The target is an SH3 domain-containing protein from Archaea.

Target sequence: MALVVSSYETQYPDPITMNVGDELKIVKSRDDEWPGWVFCESQSGKRGWVPENIIKTDGIGAVAQQSYEAREVTVMEGEIVRIEKVESGWAWVTNMTDATGWVPLKNLKIVE

Starting minibinder: SNLSEEELERLEEIFREASAFYLEMIKMIDEMIEETEDPEELERLERELAEIVTELWDLGKFVRSQR

A model of the two together, with the target as the first chain:
């Protein structure tokens, strides 16, 4: 469980999604703040951050090895979320209305 | 769930009131944690915070299950 200690608003209203075998384009490998993530574009033109460990890369091309959603969820200070999984400084959470998505760990205080 | 529309509205109102109470308790305990220097008291306060957060989460899950 975690408390939201500072609000986070989603930054990608149409996030990238993928299934196993989908082809992706690596748009940029971002900066030191998000190690372990690459910014990709799907064949449908959707963009988002993708964990390096679920894609197989070859130059600027990549193939998804797992199903994945880059969907973020907006959370407000004082809310409670359940952390389902953590990846390189982000948590996939479920909020109290059953909405799910990524939130930076820095916006959360983990409580047992 | 066999709750009527009227009963669901009452349950949601009760949940809103309980949530406000739990959120106030959470705020108070979080402030006490920030002020506490004693490791044993800090551990106790963090345990209480986790219990209250879990109780509010479980209550919210119960209310949602009645819809």
């Amino acid at each position: 469980m975690a408390l939201v200690v500072s609000s986070y608003e989603t930054q990608y209203p149409d996030p990238i999604t993928m299934n196993v075998g989908d082809e992706l384009k690596i748009v940029k490998s971002r900066d030191d703040e998000w190690p372990g993530w690459v910014f990709c574009e799907s064949q449908s033109g959707k963009r988002g951050w993708v964990p390096e460990n679920i894609i197989k890369t070859d130059g600027i091309g990549a193939v998804a090895q797992q199903s994945y959603e880059a969907r973020e969820v907006t959370v407000m200070e004082g809310e409670i979320v359940r952390i389902e999984k953590v990846e390189s400084g982000w948590a996939w959470v479920t909020n109290m209305t059953d909405a799910t998505g990524w939130v930076p760990l820095k916006n959360l205080k983990i409580v047992e | 769930s066999n709750l009527s529309e009227e009963e669901l509205e009452r349950l949601e109102e009760i949940f809103r009131e309980a949530s406000a109470f739990y959120l106030e308790m959470i705020k108070m305990i979080d402030e006490m944690i920030e002020e506490t220097e004693d490791p044993e008291e800090l551990e106790r306060l963090e345990r209480e915070l986790a219990e209250i957060v879990t109780e509010l989460w479980d209550l919210g899950k119960f209310v949602r299950s009645q819809r």

All structures here are modeled, and the effects on binding are predictions that no experiment has tested.

Leu23Ile/Leu49Asp ranks lower than the starting design, which remains the current lead. Binder Leu23 only grazes target Gly78, while Leu49 rests against target Val111. The mutant cannot be placed reliably on the target. A carboxylate beside valine is a plausible cost, but the two mutations are not separated.

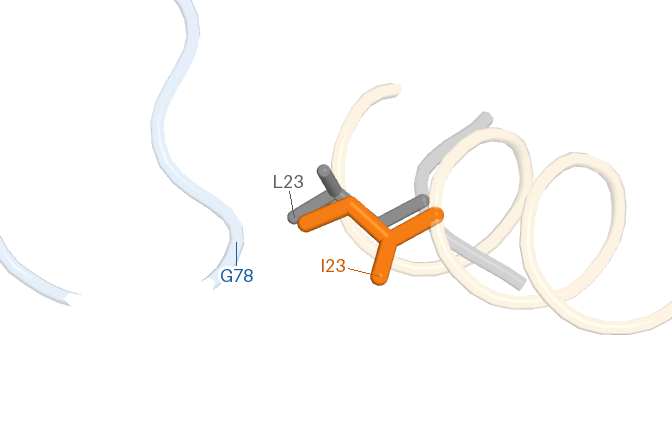
Leu23Ile near target Gly78, overlaid on the earlier pose, with the old side chain gray, the new one orange and the target blue. Throughout, dashed lines are the polar contacts of just the one model drawn; some don't hold up in repeat predictions, and the text doesn't count them.

Leu56Lys/Arg64Lys is predicted to be deleterious. Binder Leu56 covers target Ile80, and Arg64 engages a target loop through a hydrogen bond to the Met96 backbone, contact with Thr97 and a salt bridge to Asp98. The new pose is uncertain; either a charge beside Ile80 or lysine's shorter reach at 64 could be responsible.

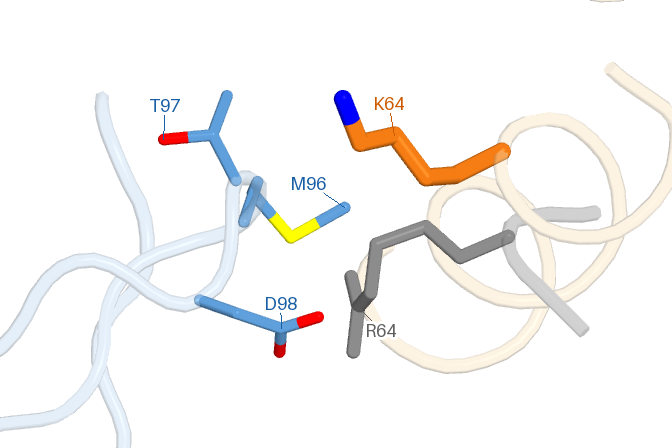
Arg64Lys beside target Met96, Thr97 and Asp98.

Arg64Val ranks higher and becomes the current lead. Valine gives up arginine's hydrogen bond and salt bridge and lies against target Met96 and Thr97. Binder Lys61 now touches Met96 and hydrogen-bonds to its backbone, while Val53 loses contact with target Met1. A compact side chain may let this part of helix 2 settle against the loop.

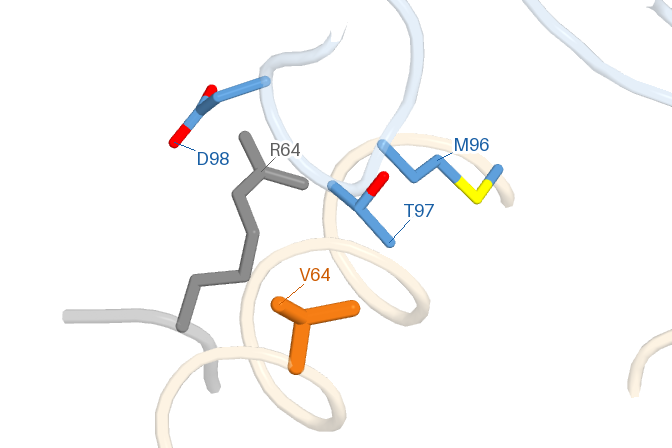
Arg64Val with the target loop residues Met96, Thr97 and Asp98.

With Trp57Tyr, the design ranks far lower. The binder's tryptophan spans target Met1, Ile80, Val81, Arg82, Asn95 and Met96, and the mutant has no dependable pose. In this background, the smaller ring may be unable to replace the indole's broad contact.

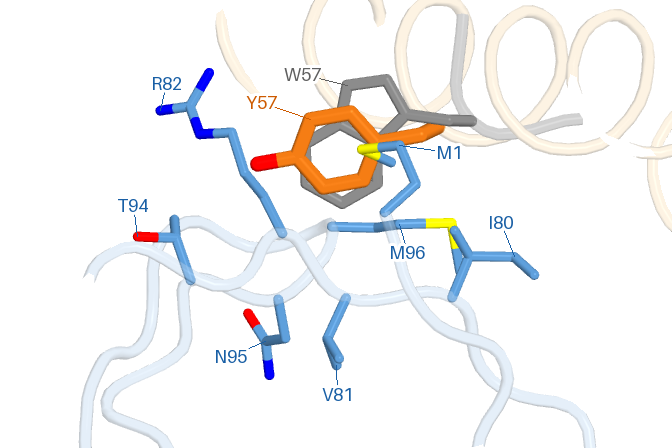
Trp57Tyr amid target residues including Met1, Ile80, Arg82 and Met96.

Trp57Lys/Lys61Leu is predicted to be strongly deleterious. It removes the indole along with binder Lys61's hydrogen bond to target Met96 and salt bridge to Asp98. No clear binding mode emerges. A flexible, charged lysine probably suits the largely nonpolar patch beside target Arg82 poorly, though either mutation could contribute.

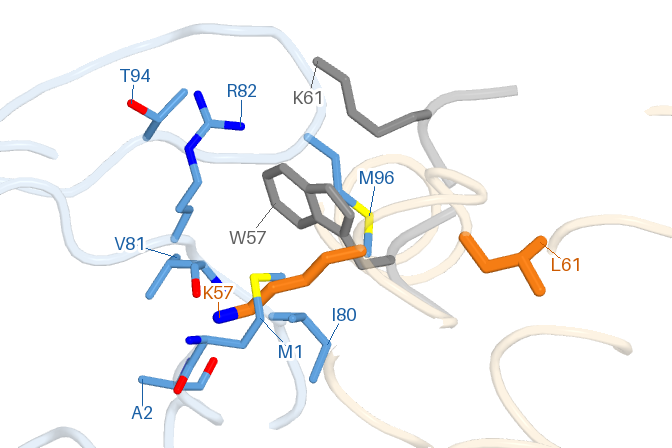
Trp57Lys/Lys61Leu overlaid on the earlier pose, near target Met1, Ile80, Arg82 and Met96.

Lys27Phe leaves the ranking essentially unchanged and is not kept. Lys27, on binder helix 1, has no consistent partner, whereas phenylalanine reaches target Leu3. An added hydrophobic contact does not necessarily improve predicted binding.

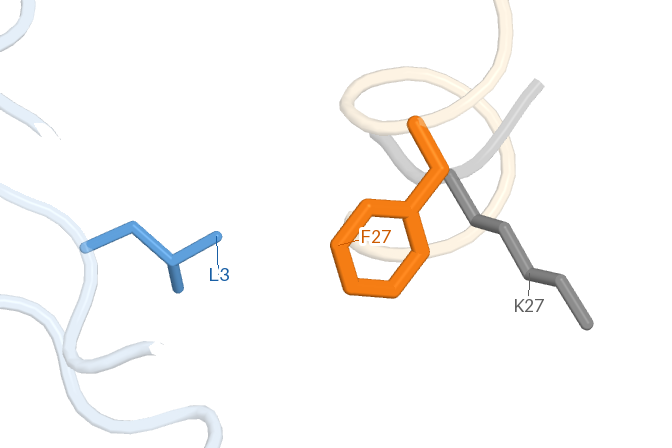
Lys27Phe next to target Leu3.

The Leu49Phe design ranks lower than the current lead. Phenylalanine keeps leucine's contact with target Val111 and adds one with target Lys109. These contacts do not explain the drop, although the rigid ring may fit less comfortably against this strand.

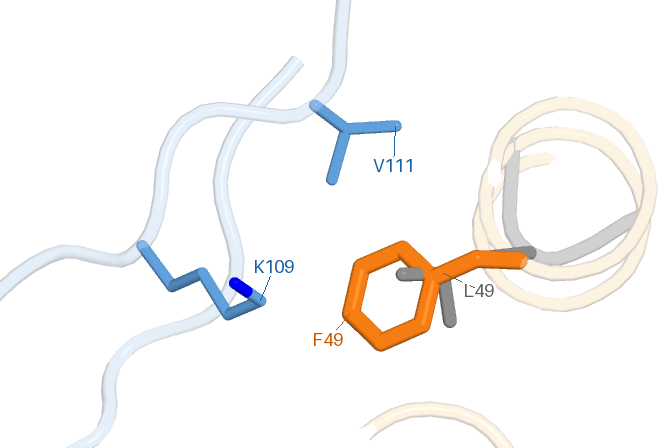
Leu49Phe opposite target Lys109 and Val111.

For Trp57Asp, the predicted effect is strongly deleterious. The model finds no trustworthy placement for the binder. Aspartate is too short to stretch from target Met1 and Ile80 to Met96 as the indole does, and burying its charge there is probably costly, even with target Arg82 nearby.

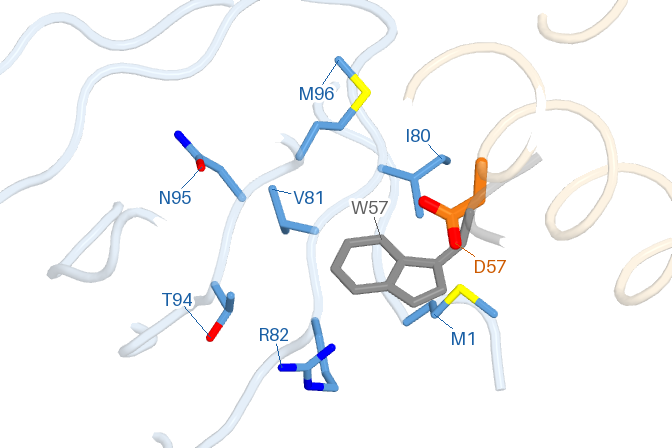
Trp57Asp facing target Met1, Ile80, Arg82 and Met96.

Trp57Gln/Lys61Leu ranks far lower. Glutamine offers no aromatic face to the patch around target Ile80, and leucine cannot reproduce lysine's polar links to target Met96 and Asp98. With an unresolved pose and both positions changed, the share of each loss is unknown.

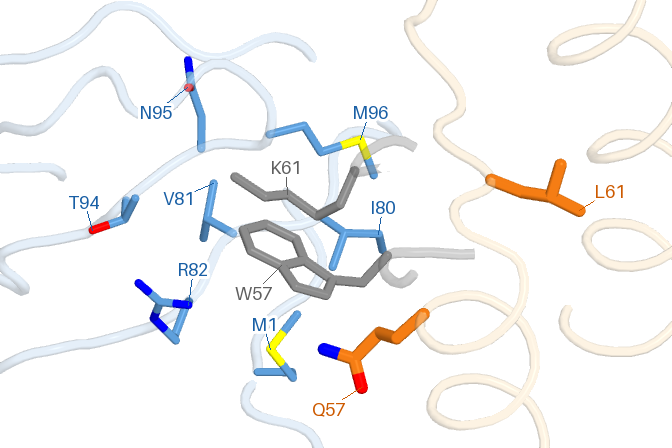
Trp57Gln/Lys61Leu superimposed on the earlier pose, with target Ile80, Arg82, Asn95 and Met96.

Trp57Phe is predicted to be deleterious. Phenylalanine retains most of tryptophan's partners but no longer reaches target Arg82. Binder Lys61 also loses its hydrogen bond to target Met96 and sits near the like-charged Arg82. The ring at 57 thus seems to influence how its neighbor one turn along the helix meets the target.

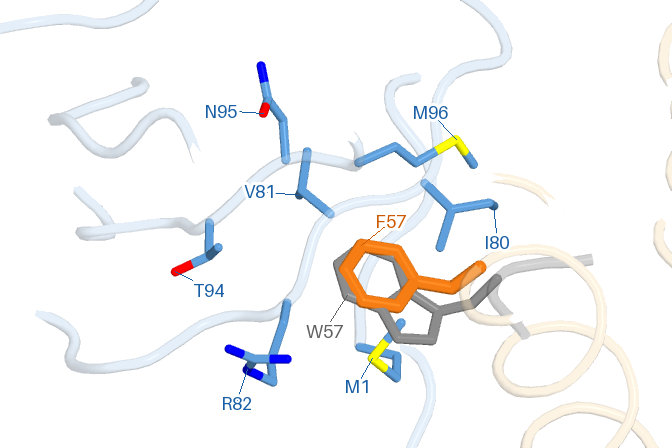
Trp57Phe among target Met1, Ile80, Val81, Arg82 and Met96.

Combining Leu23Tyr/Lys61Asn gives a design that ranks far lower. In the current lead, Leu23 lies against target Gly78 and Lys61 links to target Met96 and Asp98. The mutant's placement is uncertain. Tyrosine might crowd the strand, and the shorter, neutral asparagine cannot keep the salt bridge.

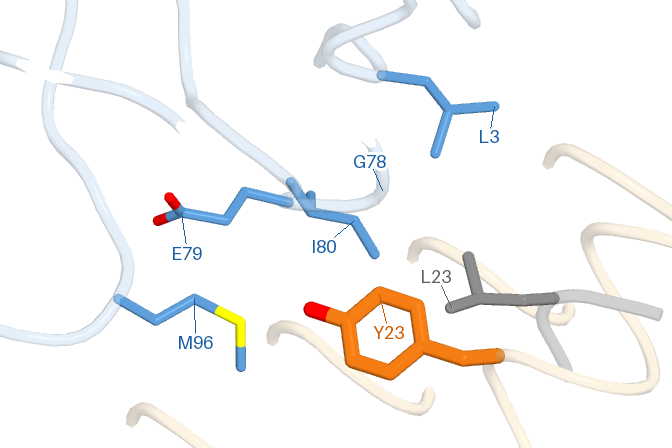
Leu23Tyr near target Leu3, Gly78, Glu79, Ile80 and Met96.

Leu23Gln/Val53Ala ranks lower. Glutamine preserves the contact with target Gly78, but alanine only brushes target Ile80 and Val111, which valine covers. Thinner hydrophobic packing is the likeliest explanation, though a cost from the polar glutamine cannot be excluded.

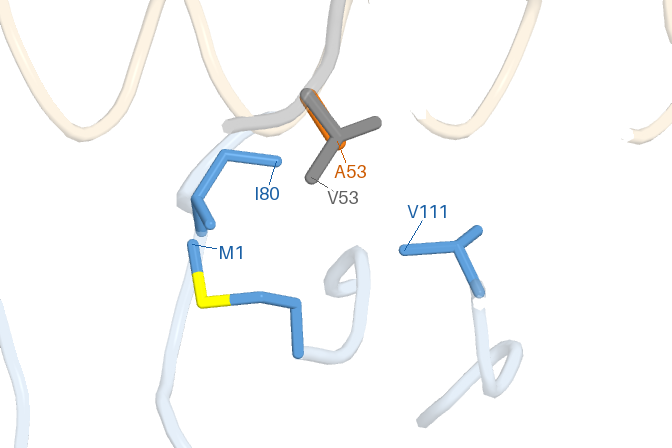
Val53Ala with target Met1, Ile80 and Val111.

The prediction for Asp30Asn/Val53Ile is deleterious. Asparagine still touches target Lys109 but forfeits the salt bridge, while isoleucine meets target Ile80 and Val111 just as valine does. The lost charge pair is the visible difference, although extra bulk at 53 could also matter.

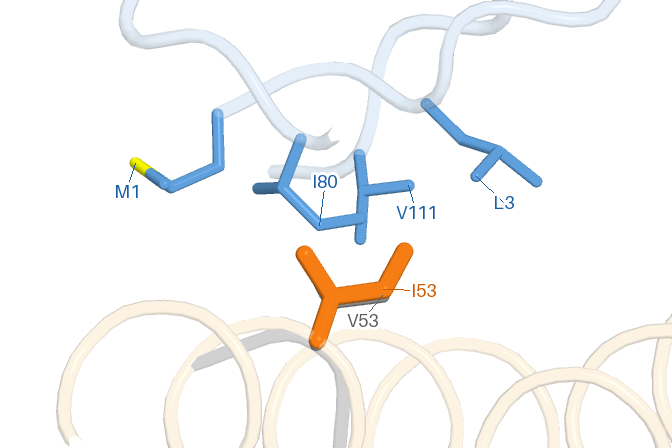
Val53Ile beside target Met1, Leu3, Ile80 and Val111.

Leu56Tyr/Val64His is predicted to be beneficial, and both mutations enter the current lead. Tyrosine keeps the contact with target Ile80, reaches Met96 and hydrogen-bonds to the Gly78 backbone. Histidine leaves target Met96 but stays against Thr97 and bonds to its backbone. Elsewhere, binder Val53 and Trp57 regain target Met1 and Thr94, respectively, while binder Lys61 loses its backbone hydrogen bond and Asp30 its close packing with target Lys109. Rings that combine packing with backbone hydrogen bonds may explain the gain, but neither mutation can be credited alone.

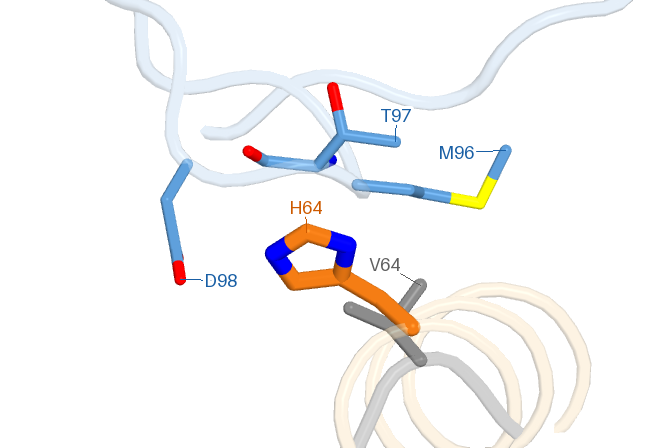
Val64His alongside target Met96, Thr97 and Asp98.

Against this new lead, Trp57Phe/Gly60Ser ranks far lower. Serine touches target Met96 and bonds to its backbone, where glycine makes little contact. However, the ring at 57 loses target Asn95, and binder Lys61 leaves Met96 and lies near target Arg82. That like-charge pairing also appears with Trp57Phe alone and may contribute; serine's own effect is not isolated.

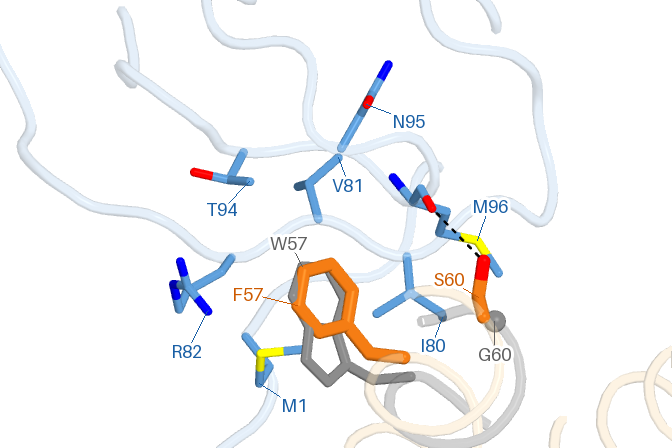
Trp57Phe/Gly60Ser with target residues including Ile80, Arg82, Asn95 and Met96.

Trp57Tyr, now made alongside Tyr56 and His64, is predicted to be neutral, so tryptophan stays. Tyrosine keeps target Met1, Ile80, Val81, Arg82 and Met96, loses Asn95 and hydrogen-bonds to the Thr94 backbone. Binder Phe15 also gains contact with target Met96. The same mutation ranks far lower in the earlier background, suggesting that the new residues at 56 and 64 steady the interface enough to tolerate it.

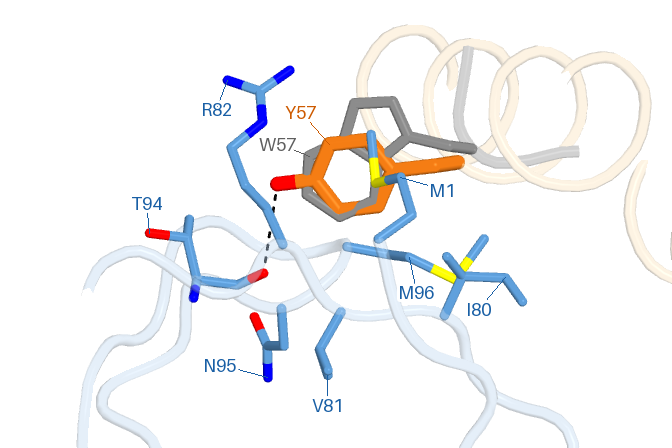
Trp57Tyr near target Ile80, Arg82, Thr94 and Met96.

Trp57Tyr/His64Asn ranks about level with the current lead and is not adopted. Tyrosine again bonds to the target Thr94 backbone and covers most of the indole's patch. Asparagine stays against target Thr97, exchanging histidine's backbone hydrogen bond for one to Asp98. One polar link apparently substitutes for the other.

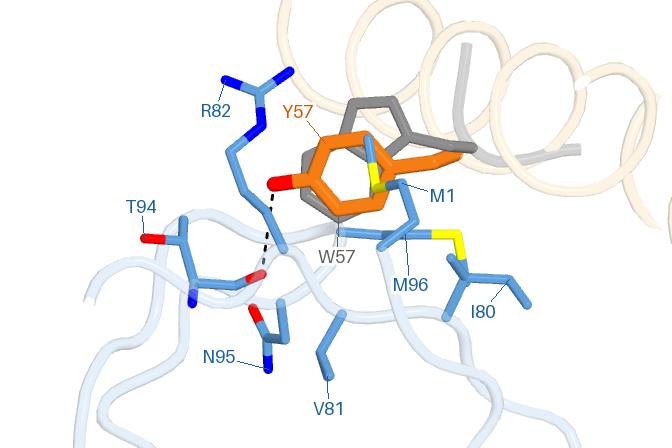
Trp57Tyr surrounded by target Met1, Ile80, Thr94, Asn95 and Met96.

Ile14Glu/Ala50Val ranks higher, and both mutations are kept. Valine rests against target Glu112, whereas alanine only skims Val111 and Glu112. Binder position 14 has no persistent target contact before or after. Fuller packing at 50 may help, as may an effect of glutamate on the binder's own helix, and this design cannot distinguish them.

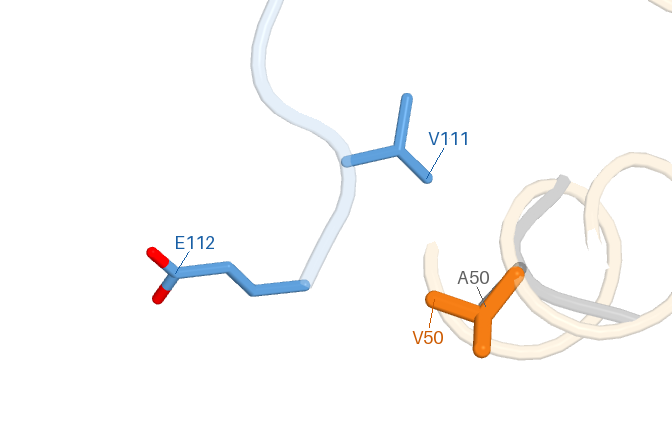
Ala50Val next to target Val111 and Glu112.

The best design overall carries Ile14Glu/Ala50Val/Leu56Tyr/Arg64His. It ranks far higher than the start, and its interface is modeled with confidence.

Final sequence: SNLSEEELERLEEEFREASAFYLEMIKMIDEMIEETEDPEELERLERELVEIVTEYWDLGKFVHSQR

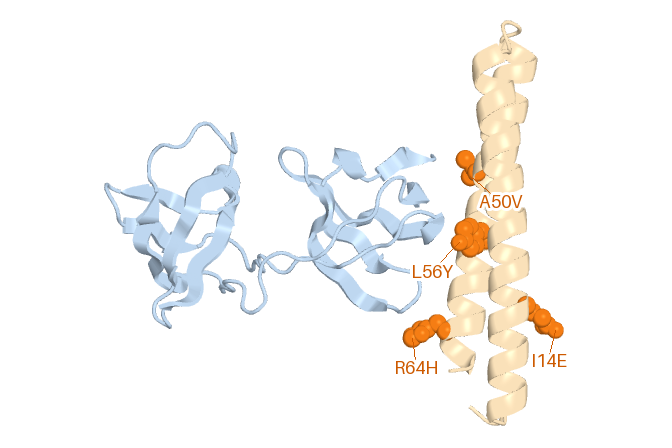
The final complex, with the target pale blue, the binder pale orange and side chains that differ from the start as orange spheres.

The predictions favor an interface carried by binder helix 2, with a large aromatic at 57 spanning target Met1, Ile80 to Arg82, and Thr94 to Met96. Tryptophan is the most dependable choice, and tyrosine matches it only after the changes at 56 and 64. Aliphatic Leu49, Val50 and Val53 together cover target Ile80, Val111 and Glu112. Tyrosine at 56, paired with histidine or asparagine at 64, supplies both packing and hydrogen bonds.

The higher-ranking designs also keep binder Lys61 opposite target Asp98 and binder Asp30 opposite target Lys109, with Leu23 against target Gly78, although these positions change only in double mutants. The predictions argue against phenylalanine or a nonaromatic polar residue at 57, and against phenylalanine at 49. More tentatively, they disfavor charge at 49 or 56 and a smaller or larger side chain than valine at 53.